# Fitting a minibinder to a winged helix-turn-helix protein

This site poses a problem of mixed chemistry. Leucines, valines and a tryptophan form a greasy surface across several helices, bordered by glutamines, glutamates and threonines. A binder has to cover the nonpolar part while giving its polar neighbours partners or access to water. The target is a winged helix-turn-helix domain-containing protein from Baekduia, and the sequence may be just one domain of it.

Target sequence: MKDLLNSHRRDTRMGEHEDVWSGPGSMLDPDFLSALGHPARLQALVLFEQRPASARELAALVDLSPSATLYHVRKLRDAGLIEQVDSRQRRAFVERVWRTSTTGWADVERMLTDVAARTP

Starting minibinder, 64 residues: MDVRFLVYVAIVVAALRGRGARRKEPDLKELNKYLNEAFEEAEKSDPEELLRDALKFYKENILQ

Backbone model:
């Protein structure tokens, strides 16, 4: 039945559709995977994809403390999933405005597609 | 690997793909409420079983 495929080991043509799907680390930064490991950060990606927003607006939406929210925003920024697009002057400090990066969401969907393809 | 975050990723992708065409002005509160309810339901479930269900849904409805 499958004897021809097994006994016909030939020189392999590798790199056809580049093995970008083999192993999560082959195309993904460890910081990227860590950044996706919290529901508040996934909500932040959704918010920042829909419209630019500040960490304060995120905190109000997801009901988090300011310090927890800043931590999540930094994790997303360091992973390249959000980027600063503006700033606003507020009283005694400058408030940064964020959006989800143009490629960040595509990377999230590609990860899920790869996992789905590898799962029976 | 934390199976639960893959479930959350699947929920978020499905929400955005299912709502993307009509989101000119965001109703961010309604979207966030939907996500919270879905995440809370996922918290009550067996993560491996939930992941299998979420991936089956994704294969059948998003990848097709």
């Amino acid at each position: 039945m499958k004897d021809l495929l097994n006994s016909h080991r030939r020189d392999t043509r590798m790199g056809e559709h580049e093995d970008v799907w083999s192993g999560p680390g082959s195309m993904l930064d460890p910081d990227f995977l860590s950044a996706l490991g919290h529901p508040a950060r996934l909500q932040a990606l959704v918010l920042f994809e829909q419209r630019p927003a500040s960490a304060r607006e995120l905190a109000a939406l997801v009901d988090l403390s300011p310090s927890a929210t800043l931590y999540h925003v930094r994790k997303l920024r360091d992973a390249g999933l959000i980027e600063q697009v503006d700033s606003r002057q507020r009283r005694a400090f400058v408030e940064r405005v964020w959006r989800t990066s143009t490629t960040g969401w595509a990377d999230v969907e590609r990860m899920l597609t790869d996992v789905a393809a590898r799962t029976p | 690997m934390d199976v639960r975050f893959l479930v959350y990723v699947a929920i978020v992708v499905a929400a955005l793909r299912g709502r993307g065409a009509r989101r000119k002005e965001p109703d961010l509160k309604e979207l966030n409420k939907y996500l919270n309810e879905a995440f809370e339901e996922a918290e009550k479930s067996d993560p491996e079983e939930l992941l299998r269900d979420a991936l089956k849904f994704y294969k059948e409805n998003i990848l097709q």

All structures are predictions, and changes in binding are a computational model's assessment of those interfaces, not measurements.

The binder's first helix lies across target L36, P39, L42, V46, W105 and L112. Its third helix meets target Q43 through R51, and its fourth runs along target L112 through T119. Edits are always to the binder, and each mutant is made from and compared with the reference, the best design so far.

## The fourth helix and its neighbours

The first mutant combines L31A and K59S. Binder L31 rests on target V46, while K59 lies against A116 and hydrogen bonds to the backbone of A116 and T119. The pair ranks worse, and the model cannot place it reliably. Both side chains get shorter, so lost packing, lost reach or both may be responsible.

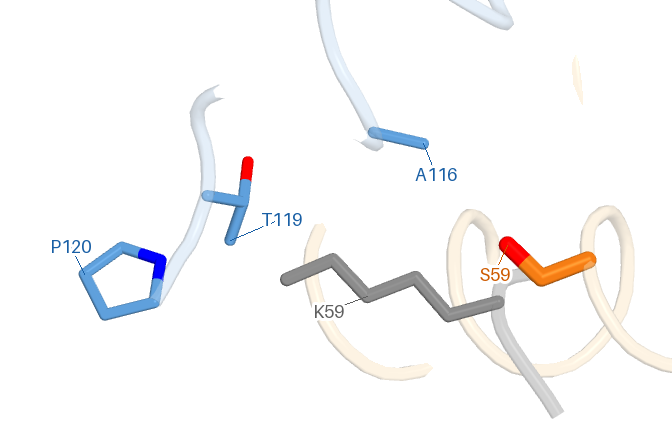
K59S beside target A116, T119 and P120, with the old side chain gray, the new one orange and target residues blue. Here and below, any dashes link polar atoms that lie close in one sampled model; the text follows the consensus of the predictions, so the two can differ.

R23G and Y58H come next. Binder R23 has no lasting contact with the target, whereas Y58 covers target L112 and T113 and hydrogen bonds to T113. This mutant ranks worse, and its position is uncertain. Histidine may cover the leucine less well, though glycine could also loosen the binder's second helix.

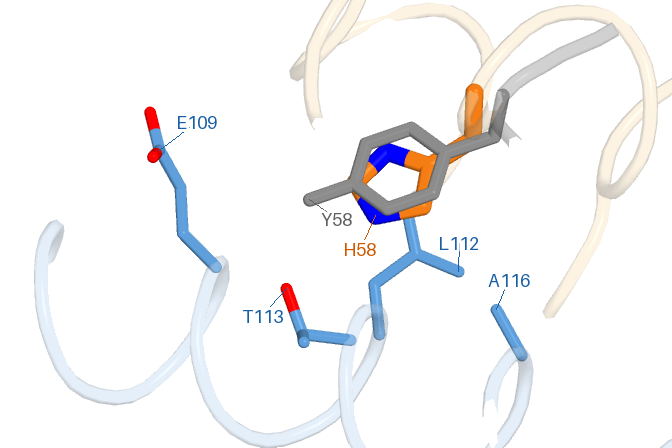
Y58H, laid onto the earlier pose, near target E109, L112, T113 and A116.

Y58F removes just the hydroxyl of that tyrosine, and L63A trims a leucine that touches target T113. The ranking stays about the same. F58 still covers L112 and T113 without the hydrogen bond, and A63 loses steady contact. Neither the hydroxyl nor the leucine seems essential, but the starting design remains the reference.

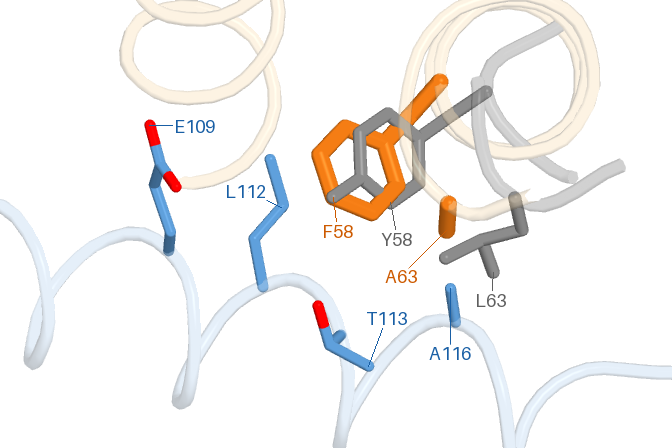
Y58F and L63A beside target E109, L112, T113 and A116.

## The first helix and its flanks

Binder V12 sits against target L42, V46 and W105, and binder F39 against target P39. With V12Y and F39N, the design ranks worse. No dependable binding arrangement emerges. Tyrosine may overfill the valine's space, while asparagine offers little to a proline ring.

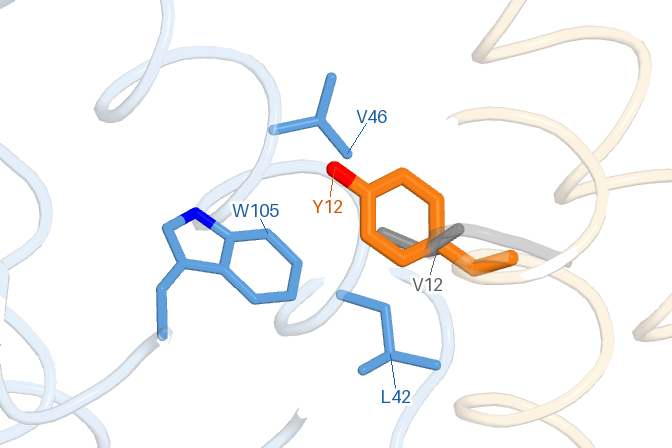
V12Y among target L42, V46 and W105.

V13Y enlarges a residue touching target L112, and L28E puts a charge where leucine lies along target Q50 and R51. The result ranks worse, leaving the pose unresolved. Glutamate could in principle pair with R51, but any such benefit seems outweighed by crowding at 13 or lost nonpolar contact at 28.

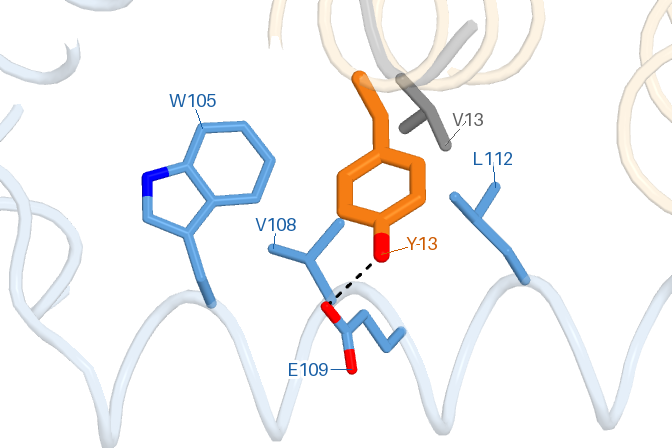
V13Y near target W105, V108, E109 and L112.

The next mutant carries L16F, at a leucine touching target V46 and W105, and Y58K, at the tyrosine over L112 and T113. It ranks worse and cannot be placed with confidence. Phenylalanine may be too bulky at 16, and lysine is probably a poor substitute for a flat ring at 58.

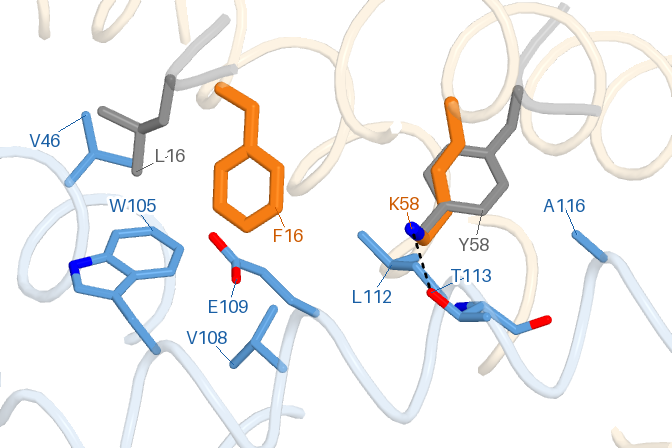
Y58K and L16F with target V46, W105, E109, L112 and T113.

Y8L takes a ring off target P39, and L55F adds one where leucine meets target V115, A116 and T119. Together they rank worse, with no trustworthy model of the complex. Aromatic rings stack well on proline, so Y8 may be missed, or the rigid F55 may fit poorly against the target helix.

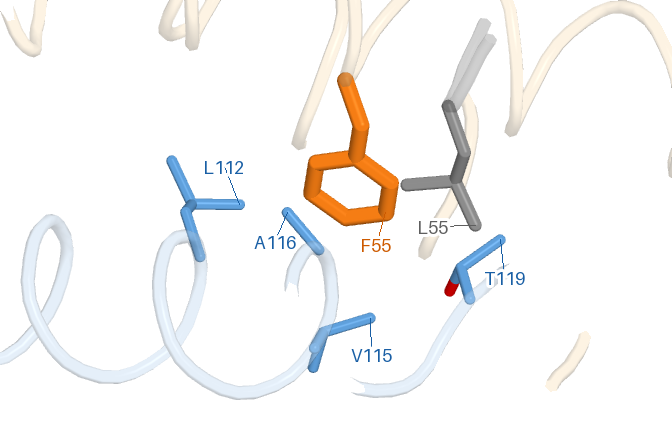
L55F beside target L112, V115, A116 and T119.

V13A shrinks the valine on target L112, while K59R replaces the lysine bonded to the backbone of A116 and T119. This combination also ranks worse, and its placement is unclear. Alanine may leave a gap, and arginine, despite keeping the charge, donates hydrogen bonds in a different geometry.

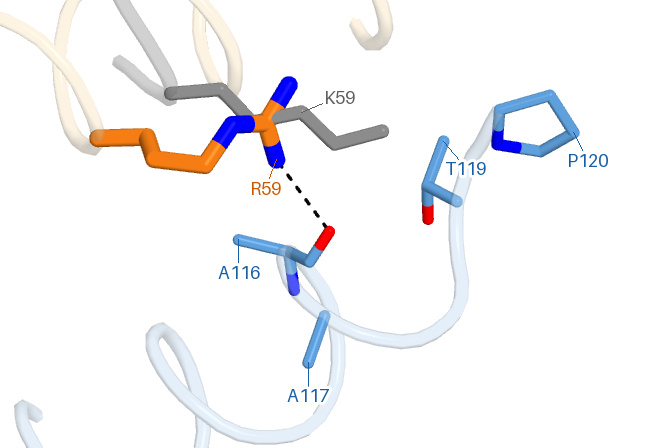
K59R near target A116, A117, T119 and P120.

D2T changes a residue with no steady target contact, and V12A shortens the valine facing target L42, V46 and W105. The mutant ranks better and becomes the reference, carrying both edits forward. T2 makes no lasting contact either, and A12 only grazes the valine's old partners. Less bulk may let the helix settle more comfortably, which would fit the V12Y result, although D2T could contribute.

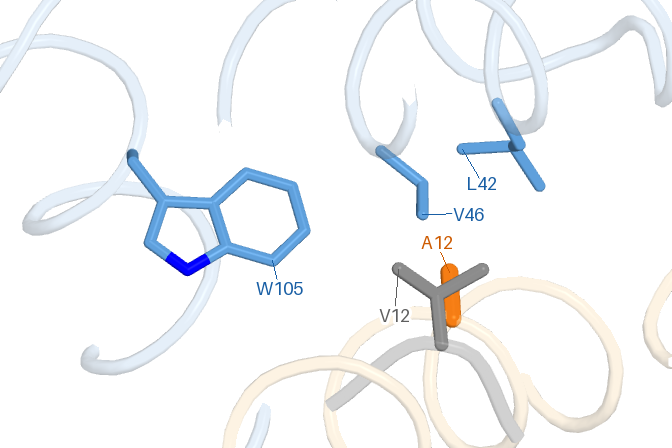
V12A facing target L42, V46 and W105.

Binder L6 touches target V115, and L55 now lies against L112, V115, A116 and T119. Introducing L6F and L55R gives a design that ranks worse, without a credible pose. Arginine brings charge to a largely nonpolar patch, and phenylalanine adds bulk nearby. Either could disturb the fit around V115.

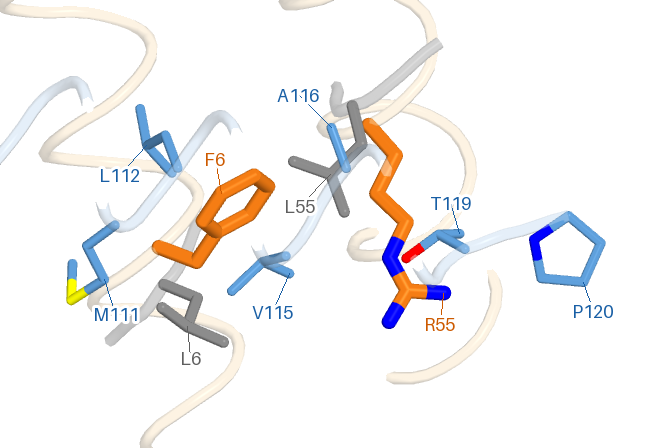
L55R and L6F, laid onto the earlier pose, near target M111, L112, V115, A116 and T119.

## The loop and the edges of the site

P26M alters a loop proline that only brushes target Q50. On its own it ranks better, and it joins the reference. The binder shifts, and both M26 and R23 make backbone hydrogen bonds with Q50. Binder K59 gains a bond to the backbone of target P120, while L16 loses contact with Q50. Replacing proline frees the backbone and restores an amide hydrogen, so the gain may owe more to loop geometry than to methionine's side chain.

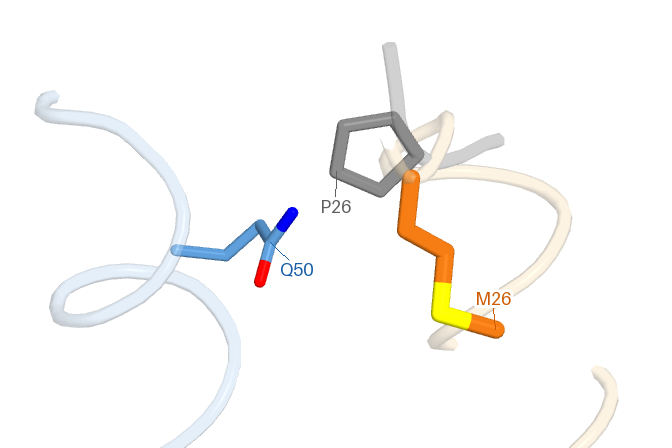
P26M beside target Q50.

L51D changes a fourth-helix leucine that has no steady contact with the target. It ranks far worse, and the model no longer finds a convincing pose. The interface contacts do not explain this. The leucine may support the binder's own fold, and aspartate is both costly to bury and poor at sustaining a helix.

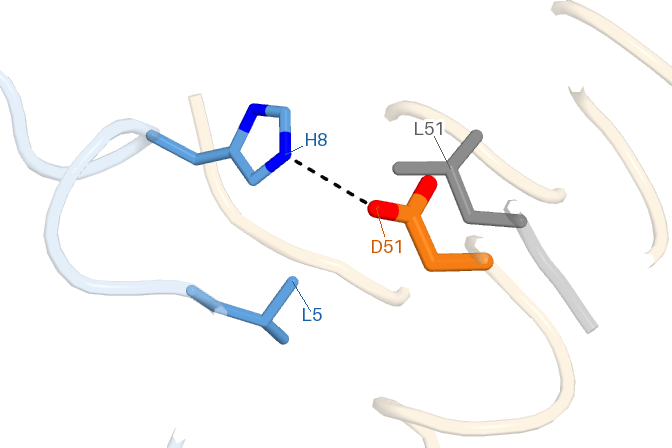
L51D with target L5 and H8.

By now binder L28 nestles among target L47, Q50, R51 and L61, and binder F39 touches target P39 and Q43. The mutant with L28Y and F39L ranks far worse. Its placement is unreliable, so the cause is open: tyrosine may not fit the leucine's niche, or leucine may cover the proline less well than a ring.

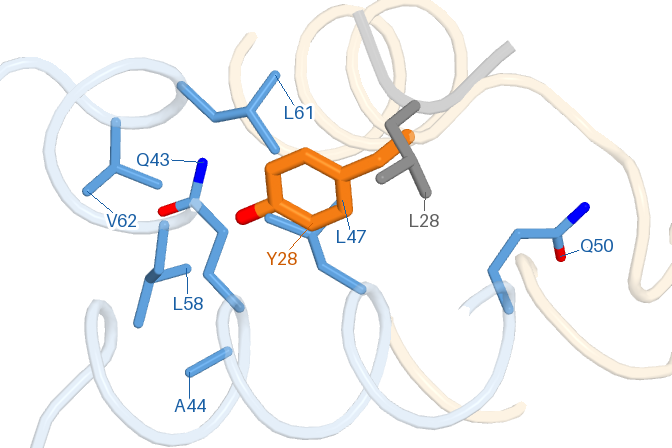
L28Y, laid onto the earlier pose, among target Q43, L47, Q50, L61 and V62.

## Across the nonpolar face

F5L replaces a ring that currently touches target G37, and R19K changes a residue with no lasting target contact. This pair ranks better, and both edits enter the reference. Binder L5 reaches L36 as well as G37, K19 stays out of steady contact, and binder K29 gains contact with target L61. Leucine plausibly suits the shallow surface at the glycine, though its effect is not separated from that of R19K.

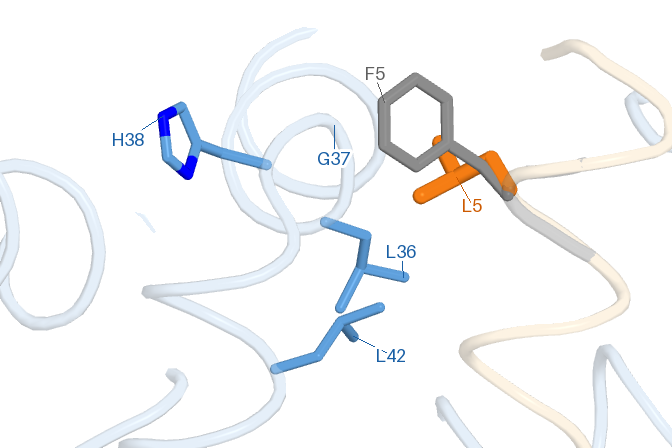
F5L near target L36, G37, H38 and L42, with the old binder laid onto the new pose.

Y58D, made alone, replaces the tyrosine that covers target L112 and hydrogen bonds to T113. The design ranks far worse. D58 scarcely reaches L112 and A116, and the binder also loses L55's contact with L112, K29's with L61 and M26's bond to Q50. A short, charged side chain probably cannot shield this patch. Since phenylalanine is tolerated and the histidine and lysine mutants are not, the broad hydrophobic ring seems to be what matters.

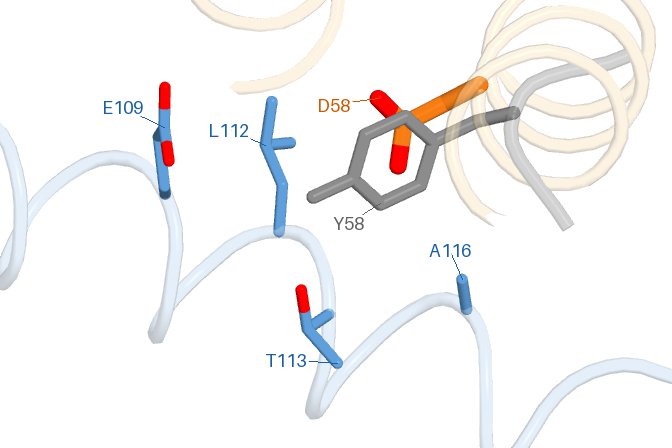
Y58D beside target E109, L112, T113 and A116.

A12M lengthens the alanine that lightly touches target V46 and W105. This edit ranks far worse. M12 does press against L42, L45, V46 and W105, and binder V9 and L16 pick up contacts with L112 and Q50. However, binder M1 loses L36, L5 loses G37 and V13 loses E109. Methionine may act as a wedge, improving local packing while unseating other parts of the helix.

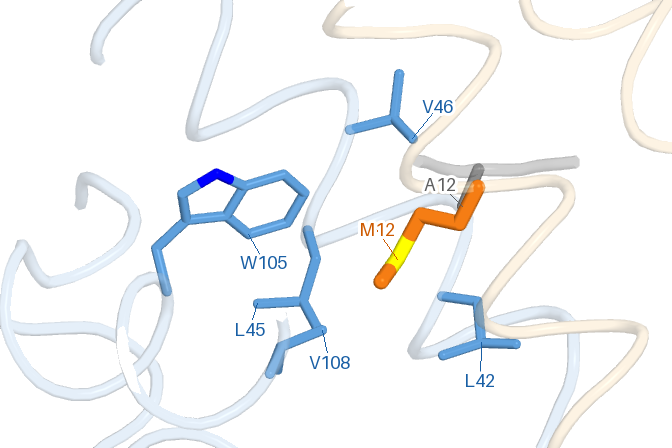
A12M among target L42, L45, V46, W105 and V108.

With L5Y, a ring returns where leucine touches target L36 and G37. The mutant ranks far worse. Y5 keeps G37 and hydrogen bonds to its backbone, but gives up L36. Farther away, binder R23 and M26 lose their bonds to Q50, and N32 loses contact with L47. As phenylalanine may have done, the ring seems to seat the helix less well, and the new bond does not compensate.

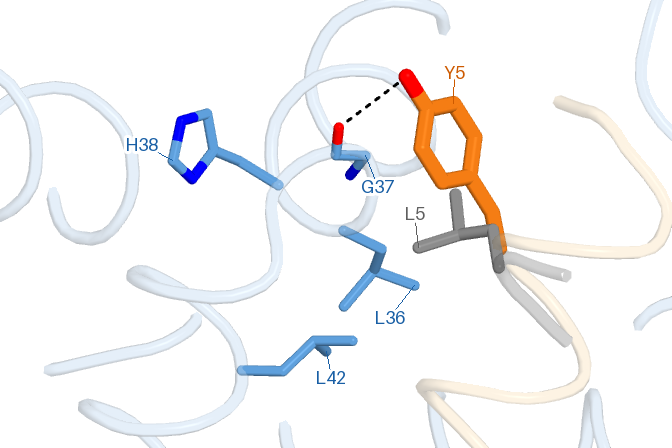
L5Y beside target L36, G37, H38 and L42.

V3A trims a residue without steady target contact, and L16V shortens the leucine on target V46, E49 and W105. The pair ranks better and is carried forward. A3 makes no lasting contact, and V16 keeps the same partners as the pose shifts. The contacts alone do not explain the gain. A smaller residue at 16 may ease the fit, consistent with the L16F mutant, or alanine at 3 may favor the helix.

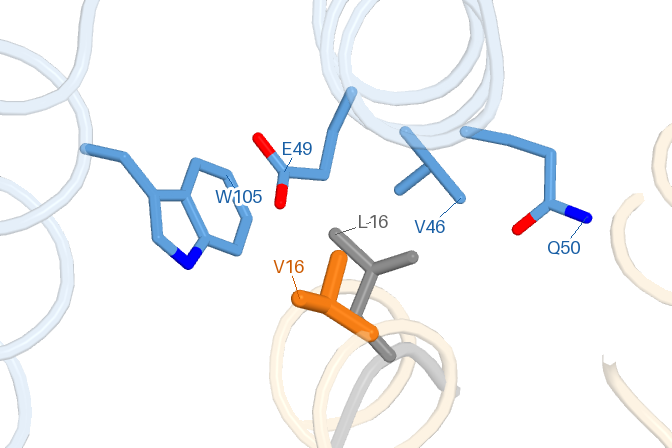
L16V near target V46, E49, Q50 and W105.

## What this target wants from a binder

The best design overall carries D2T, V3A, F5L, V12A, L16V, R19K and P26M. It ranks far better than the start in predicted binding, and its interface is modelled with confidence.

Final sequence: MTARLLVYVAIAVAAVRGKGARRKEMDLKELNKYLNEAFEEAEKSDPEELLRDALKFYKENILQ

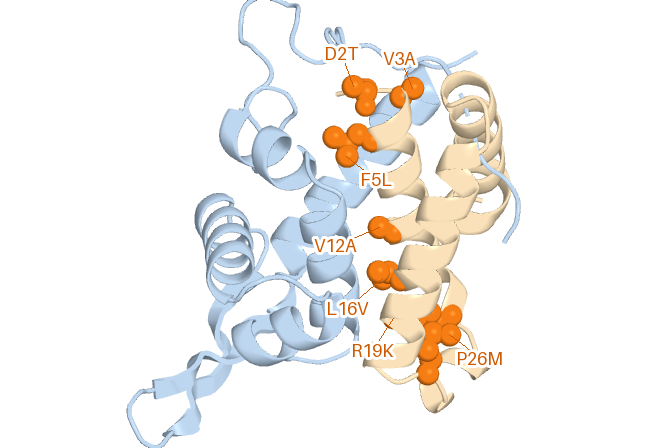
The final complex, with the target pale blue, the binder pale orange and side chains that differ from the start as orange spheres.

The predictions favor compact nonpolar side chains along the binder's first helix: leucine at 5 against target L36 and G37, alanine at 12, and valines at 9, 13 and 16 over the surface around L42, V46 and W105. Smaller is not always favored, since the mutant containing V13A ranks worse.

They also favor a hydrophobic ring at binder 58 over target L112 and T113, with the hydroxyl apparently optional, and a loop without proline at 26 that can hydrogen bond to Q50. Binder L6, L28, L31 and L55, the rings of Y8 and F39 on target P39, and K59 at the target backbone all appear worth keeping, though they are changed only in pairs. The modelled interface also includes binder R17's salt bridge to E109 and hydrogen bonds from N32 and N36 to Q43, none tested by an edit.

The clearest things to avoid are bulk at binder 12, tyrosine at 5, and aspartate at 58 or 51. Throughout, the predictions favor side chains that let the whole binder sit well over those that add a local contact at the expense of others.